# Nanobody variants against a Corallincola TfoX C-terminal domain-containing protein

Target, the TfoX C-terminal domain-containing protein from Corallincola (possibly a single domain of it): MPARKNSQAWDEIAALPNLGTVSAKMLLAAGIASLTELQALGAVRCFLRVEQQLLKPPSLNLLYALEGALVNTHWCTVKREMGGQLILELDAARQALKA

Starting nanobody and first reference, numbered sequentially rather than by an antibody scheme: QVQLQESGGGLVQAGGSLTLSCAVSGLTFGIPTLGWFRQAPGKEREFVAAISWSGGITYYTDSVKGRFTISRDNAKNTVFLQMNSLKPEDTAVYYCAALRAEYDSSRGVYRFYLYWGQGTQVTVSS

Predicted structure:
Amino acid sequence: MPARKNSQAWDEIAALPNLGTVSAKMLLAAGIASLTELQALGAVRCFLRVEQQLLKPPSLNLLYALEGALVNTHWCTVKREMGGQLILELDAARQALKA
Amino acid sequence: QVQLQESGGGLVQAGGSLTLSCAVSGLTFGIPTLGWFRQAPGKEREFVAAISWSGGITYYTDSVKGRFTISRDNAKNTVFLQMNSLKPEDTAVYYCAALRAEYDSSRGVYRFYLYWGQGTQVTVSS
């Protein structure tokens, strides 16, 4: 659901590190409206939900940005230090969904 | 218990090639996602390559694209890393990694289980 006149919902996400209005709207459309929800789901599951909403897969940079928002770290640092582990986690999560 | 065993490391001249392999045994879960990491002396462990459980999708760090090829044999739970056009900067201990996810429905999140091998040394001389 896109942001309503109450911009508080997507404004909260858009104010997080690495995230802005574009990514916040994608997350809202995937049913993720708050930091609490982002924390509960984790970066990988949020990425997968956004992926299901798009005609094309989102960039892996979104995955790094989501993790960075959760750990208060710039997405470039996340990509360099955690990116390999996040890629493995993303692939493993896709396999678990098909089981 | 899950064990990962790397092999194929050694000393090679710059421009040369090596093939690493990693056998996964002791599995109590399905087909894992497999990957390679490396750690040079005094540096953090870094991602090299990963391959999807199906083998259809591969990922590489930028510095190895076009030179390294990851592949897997799911019947043997083995992953391979073909390393071509080796450079001295590729010198490192190479680690195999296996990762499995389980969905925790009670908490609504994934739980990730990461397993590492002991590593195999690759040394590229100039």

All structures and outcomes here are computed, not measured, and each verdict rests on the score of a modeled interface.

## 1. F to W at position 112

In the binder's CDR3, F112 rests against target V44 and E89. The tryptophan variant is far inferior by the score, so the starting design remains the reference. No reliable pose emerges, which leaves no new contacts to inspect. The larger indole may fit this site less well than a phenyl ring.

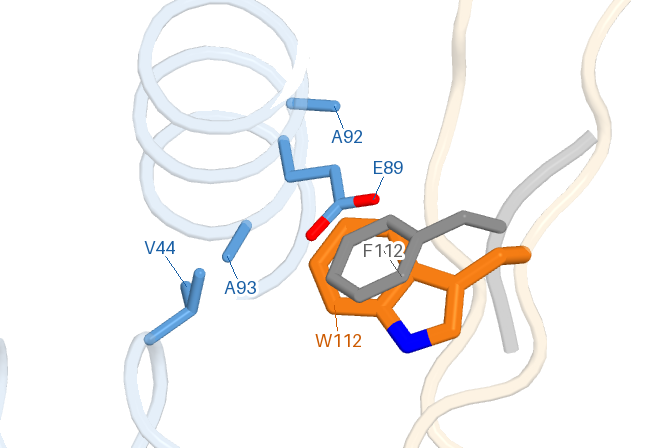
F to W at position 112, with the old side chain in gray, the new one in orange, and target V44, E89, A92 and A93 in blue. Each close-up shows one of several predicted models, with close polar atoms joined by dashes; the discussion ignores those that don't recur across predictions.

## 2. T to H at position 33

T33 in CDR1 packs against target L88 and D91, and it hydrogen-bonds to D91 and the backbone of A92. By the score, histidine is far inferior. The variant cannot be placed on the target with confidence. An imidazole ring probably cannot reproduce the close polar contacts of threonine's small hydroxyl.

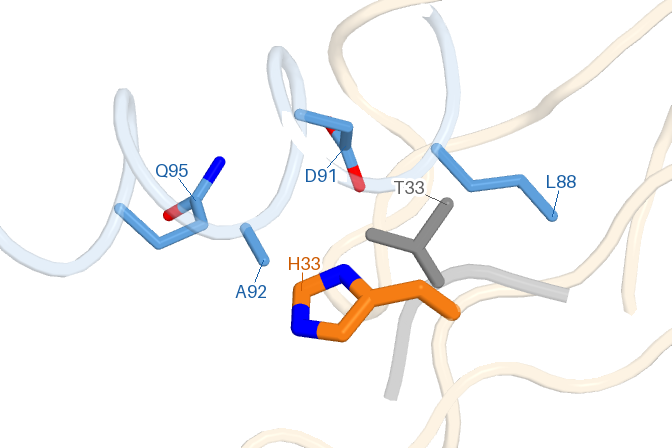
T to H at position 33, with target L88, D91, A92 and Q95.

## 3. I to N at position 31

I31, also in CDR1, forms a backbone hydrogen bond to target Q95. The asparagine variant is superior by the score and becomes the reference.

N31 only grazes Q95, but contacts shift elsewhere. Binder Y59 gains packing and a hydrogen bond with target D91, and binder F47 reaches target L88. Meanwhile, binder W53 gives up its backbone hydrogen bond to D91 and its packing against Q95. The benefit seems to come from this reseating on the target helix more than from any contact of the asparagine itself.

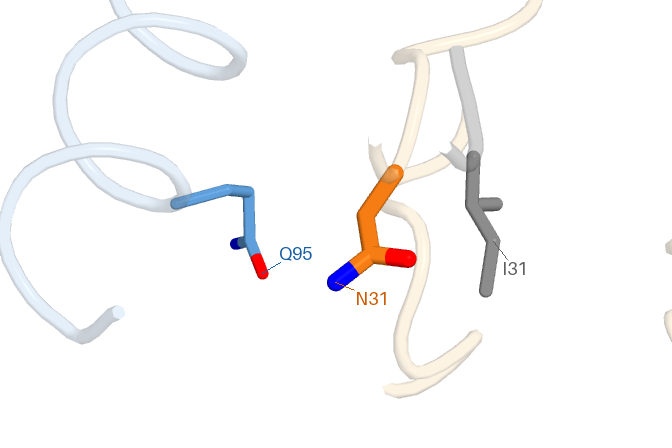
I to N at position 31, beside target Q95.

## 4. T to N at position 33

In the new reference, binder T33 still lies against target L88 and D91 and hydrogen-bonds to D91 and the A92 backbone. Asparagine proves far inferior by the score and yields no dependable pose. Polarity alone appears insufficient here, perhaps because the amide holds its donor and acceptor at a different reach and angle from the hydroxyl.

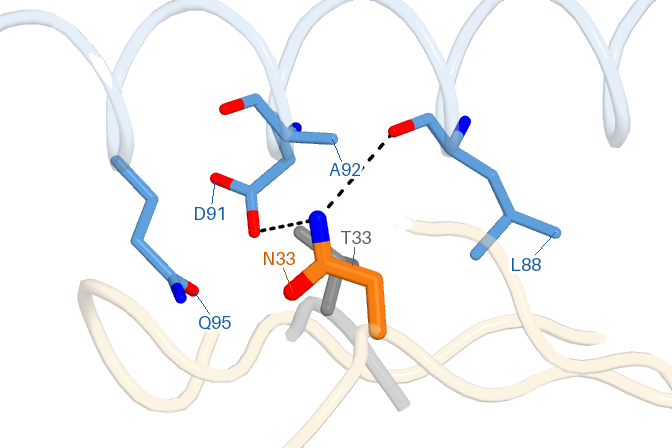
T to N at position 33, with target L88, D91, A92 and Q95.

## 5. Y to M at position 59

Y59 in CDR2 leans on target I87 and D91 and makes hydrogen bonds to D91 and R94. With methionine in its place, the design is far inferior by the score, and its position on the target is uncertain. The flexible thioether offers neither a rigid ring nor a hydroxyl, so the polar contacts are presumably lost.

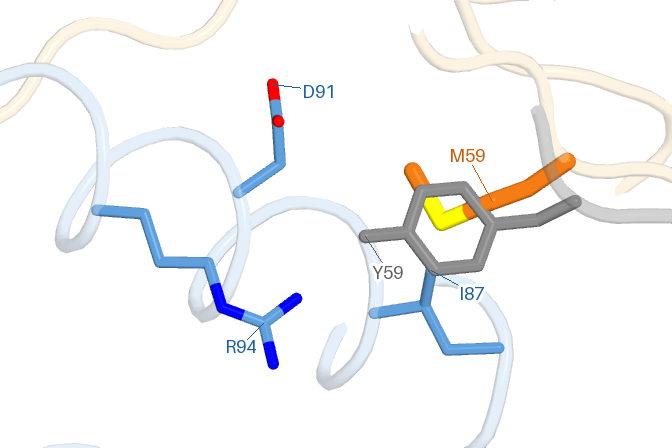
Y to M at position 59, with target I87, D91 and R94.

## 6. V to G at position 109

V109 in CDR3 makes only glancing contact with target A40 and R45. The glycine variant is about level by the score, and the reference keeps valine. G109 still brushes R45, while binder Y103 loses its hydrogen bond and packing with that arginine. Neither the valine side chain nor the Y103 contact seems to contribute much in this design.

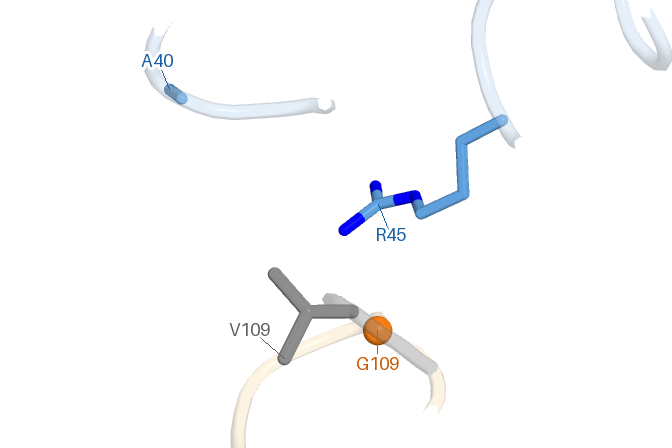
V to G at position 109, near target A40 and R45.

## 7. R to F at position 100

R100 in CDR3 just reaches target A92. Phenylalanine comes out roughly equal by the score and is not carried forward. F100 has no persistent contact with the target. Since a neutral ring can stand in for arginine, the positive charge is probably dispensable.

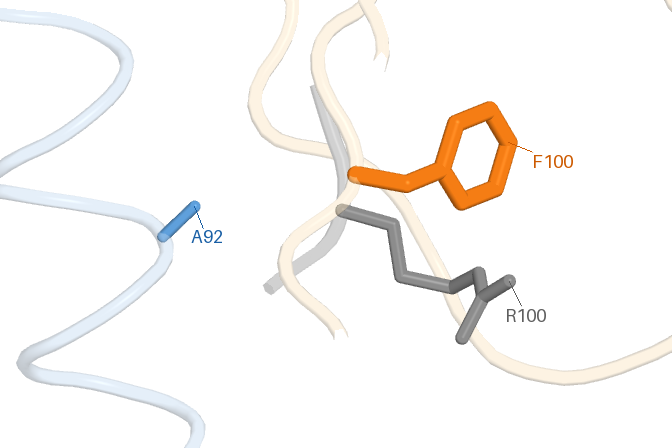
R to F at position 100, near target A92.

## 8. T to I at position 33

This mutation keeps the branched shape of binder T33, which sits against target L88 and D91, but removes the hydroxyl from a residue that hydrogen-bonds to D91 and the A92 backbone. The result is far inferior by the score, with no trustworthy pose. Isoleucine probably leaves those polar groups without a partner while adding bulk beside them.

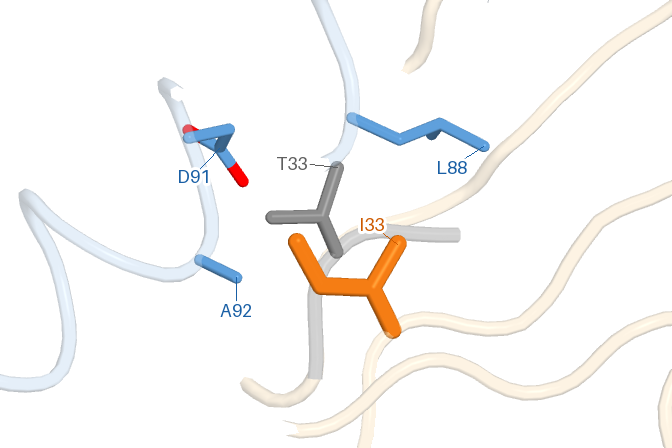
T to I at position 33, with target L88, D91 and A92.

## 9. Y to F at position 59

Binder Y59 packs against target I87 and D91 and hydrogen-bonds to D91 and R94, and this mutation removes only its hydroxyl. By the score, the variant is far inferior. Its pose is too uncertain to give contacts, but the comparison isolates the hydroxyl. Together with the methionine result, it suggests that hydrophobic packing cannot replace tyrosine's hydrogen bonding here.

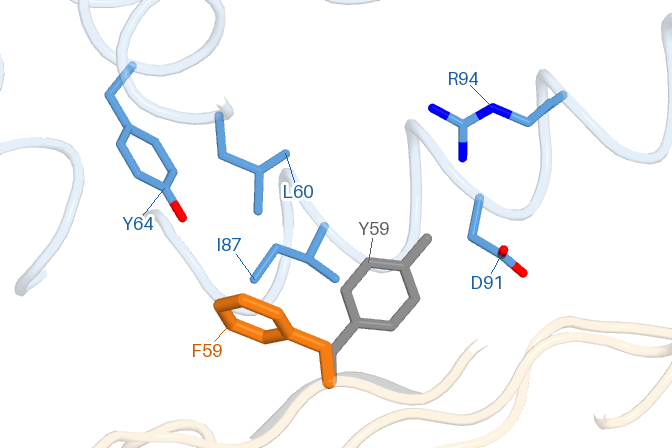
Y to F at position 59, with the variant laid onto the reference's pose beside target L60, Y64, I87, D91 and R94.

## 10. R to G at position 100

Binder R100 has only a marginal contact with target A92. Replacing it with glycine makes the design far inferior by the score. Like F100, G100 holds no steady contact with the target, so the contacts do not explain the difference. One possibility is that glycine loosens CDR3, whereas either large side chain helps the loop keep its shape.

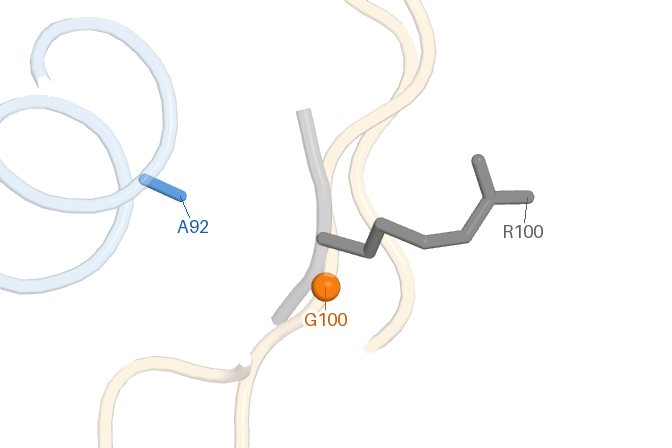
R to G at position 100, near target A92.

## 11. A to G at position 101

A101 in CDR3 nestles against target A92 and A93. Glycine is inferior by the score. G101 only skims A92, and although binder F112 picks up packing there, binder T33 loses its hydrogen bond to the A92 backbone. Binder Y103 also loses its hydrogen bond and packing with target R45. The alanine methyl likely fills a small gap and keeps neighboring contacts aligned.

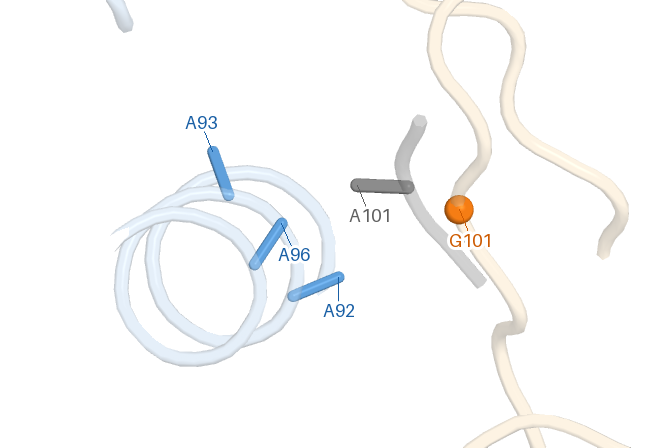
A to G at position 101, with target A92, A93 and A96.

## 12. L to N at position 99

L99 in CDR3 lies across target L88 and E89. The asparagine variant ranks as far inferior by the score. N99 touches L88 and A92 but no longer E89, and binder F47 loses its packing against L88. A polar amide is probably a poor partner for the target's leucine, since burying it costs hydrogen bonds to water.

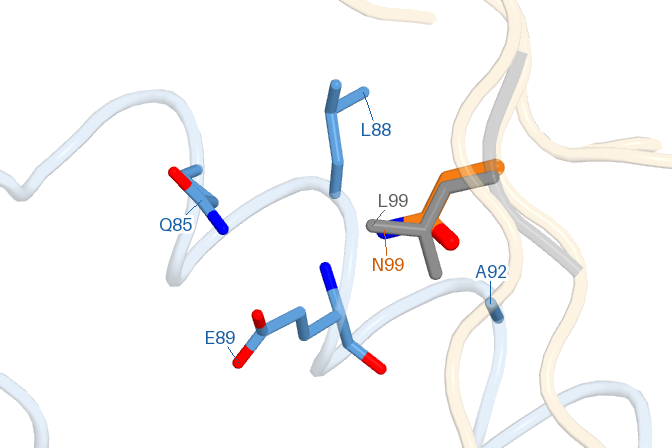
L to N at position 99, with target Q85, L88, E89 and A92.

## 13. S to N at position 52

S52 in CDR2 lightly contacts target D91 and Q95. Asparagine here is far inferior by the score. N52 retains only a faint contact with D91, while binder F47 stops packing against target L88 and binder F112 against target A93. These distant losses suggest that the larger side chain lacks room and shifts the binder on the helix.

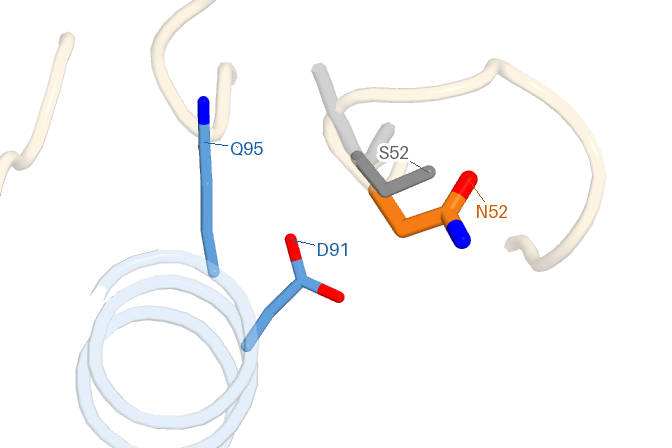
S to N at position 52, with target D91 and Q95.

## 14. G to Y at position 108

G108 in CDR3 hydrogen-bonds through its backbone to target R45. By the score, tyrosine is on a par with the reference, which stays unchanged. Y108 keeps the same backbone bond and adds no other contact. The position seems to have space for a large side chain, although the ring brings no evident benefit.

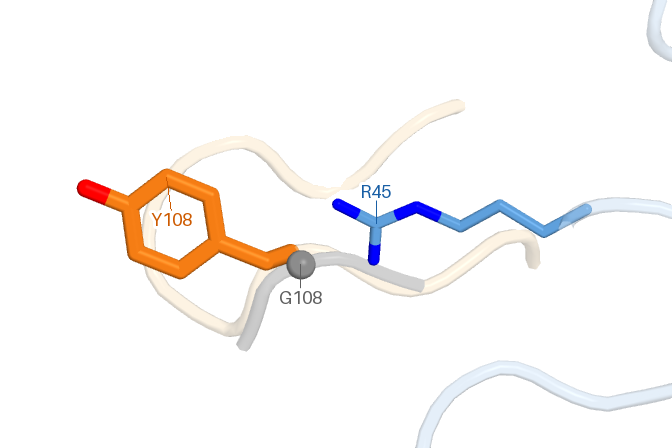
G to Y at position 108, beside target R45.

## 15. G to D at position 108

Binder G108, with its backbone hydrogen bond to target R45, is now replaced by an acidic residue. This variant is superior by the score and becomes the reference, carrying N31 and D108.

D108 forms salt bridges with target R45 and R49 in place of the backbone bond, while binder Y103 loses its hydrogen bond and packing with R45. The arginines lie about one helical turn apart and present a positive patch. Charge pairing is the likely source of the gain, since neutral tyrosine gives none.

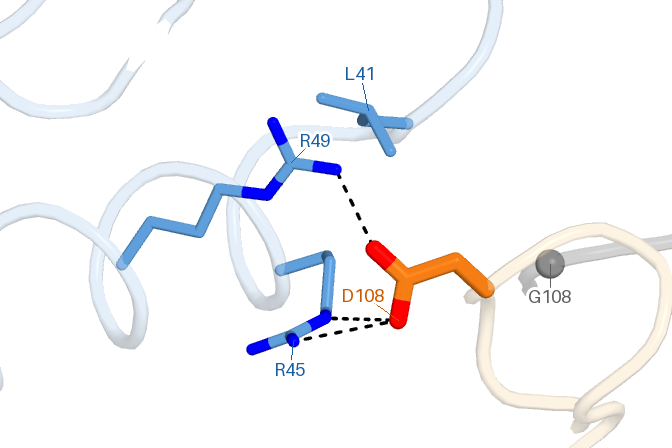
G to D at position 108, with target L41, R45 and R49.

## 16. Y to F at position 110

Y110 in CDR3 sits among target R45, L48, A93 and L97, with no hydrogen bond to any of them. Phenylalanine is superior by the score and joins N31 and D108 in the reference.

F110 keeps the same neighbors, and binder Y103 gains packing against target L97. This largely nonpolar site probably favors a ring with no hydroxyl to bury. The same mutation has the opposite effect at binder position 59, where the tyrosine has hydrogen-bond partners.

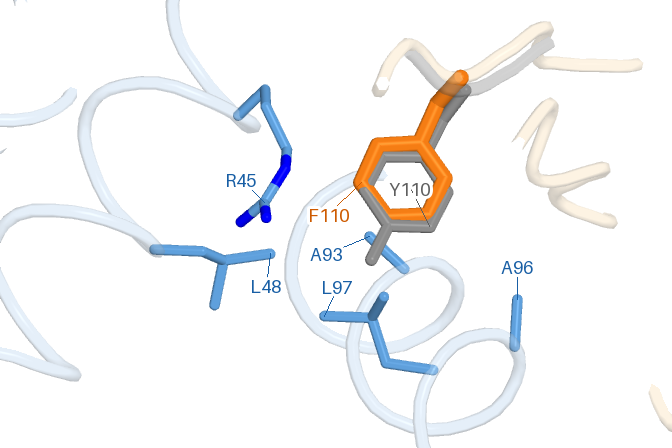
Y to F at position 110, with target R45, L48, A93, A96 and L97.

## 17. T to F at position 33

Binder T33 retains its packing with target L88 and D91 and its hydrogen bonds to D91 and the A92 backbone. Against the updated reference, phenylalanine is far inferior by the score.

F33 contacts L88, D91 and A92 but makes no hydrogen bonds. Binder F37 and L114 lose their packing with target G84 and Q85 respectively, and binder E44 moves away from the like-charged target E81. The ring probably displaces the binder, and any relief of repulsion does not compensate.

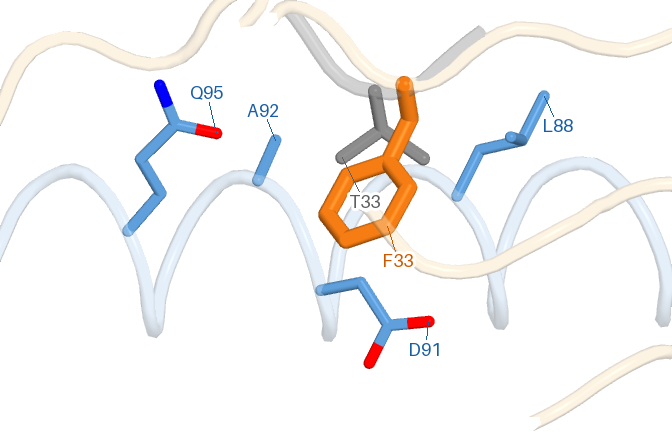
T to F at position 33, with target L88, D91, A92 and Q95.

## 18. F to W at position 112

The mutation of variant 1 is now made in the reference carrying N31, D108 and F110, where binder F112 packs against target V44, E89 and A93. It is inferior by the score, though the gap is smaller than before. W112 keeps those partners, and binder D108 gains packing with target L41. The contacts do not account for the decline, but the indole may simply be an awkward fit.

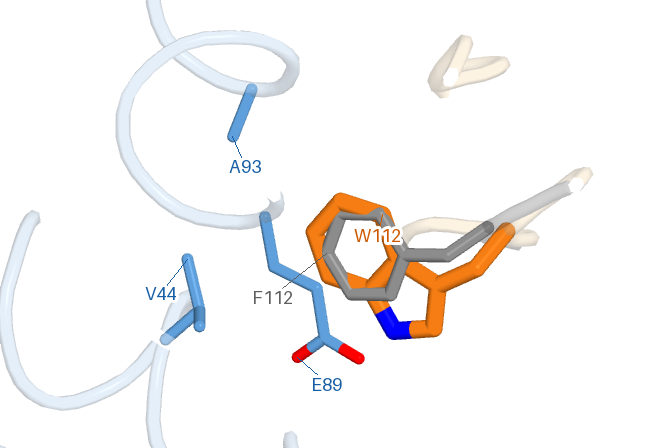
F to W at position 112, with target V44, E89 and A93.

## 19. L to W at position 99

Binder L99 still rests on target L88 and E89. By the score, the tryptophan variant is far inferior. W99 keeps these neighbors and adds target Q85, and binder W53 regains its backbone hydrogen bond to target D91. As in variant 17, however, binder F37, L114 and E44 draw away from target G84, Q85 and E81 respectively. The shared pattern suggests that excess bulk near L88 pries open that end of the interface.

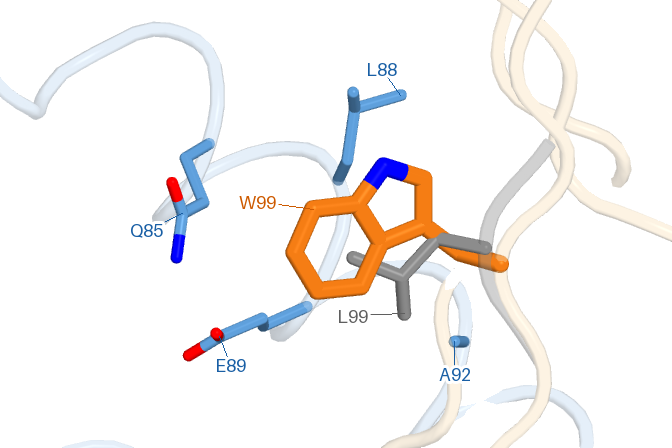
L to W at position 99, with target Q85, L88, E89 and A92.

## The resulting design

The best design is variant 16, which combines I to N at position 31, G to D at position 108 and Y to F at position 110. It is far superior to the starting design by the score, and its interface is predicted with confidence.

Final sequence: QVQLQESGGGLVQAGGSLTLSCAVSGLTFGNPTLGWFRQAPGKEREFVAAISWSGGITYYTDSVKGRFTISRDNAKNTVFLQMNSLKPEDTAVYYCAALRAEYDSSRDVFRFYLYWGQGTQVTVSS

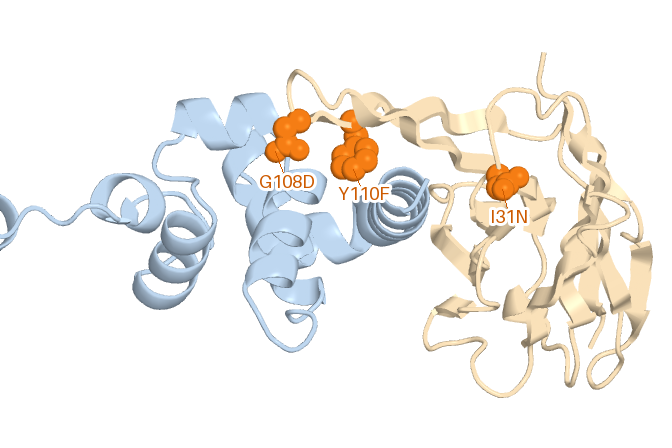
The whole final complex, with the target in pale blue, the binder in pale orange and the side chains that differ from the start as orange spheres.

## What this target wants from a binder

The predictions favor close hydrophobic packing around target L88, supplied by binder F37, F47, A50 and L99, next to precise hydrogen bonding with target D91. Those bonds call for threonine at binder position 33 and tyrosine at 59, and every replacement tried at either position is far inferior by the score. Asparagine is preferred to isoleucine at binder position 31, apparently through its effect on other contacts.

In CDR3, the predictions favor an acidic residue at position 108 facing target R45 and R49. They prefer phenylalanine both at 110, against target L48, A93 and L97, and at 112, against target V44, E89 and A93. Alanine at binder position 101 suits the close approach to target A92.

For predicted binding, the changes to avoid are extra bulk at binder positions 33, 52, 99 and 112, a polar amide at 99, loss of the hydroxyl at 33 or 59, and glycine at 100 or 101. Light contact does not guarantee that a residue is free to change: binder position 109 tolerates glycine where it is tried, but mutations at 52 and 100 can be very costly.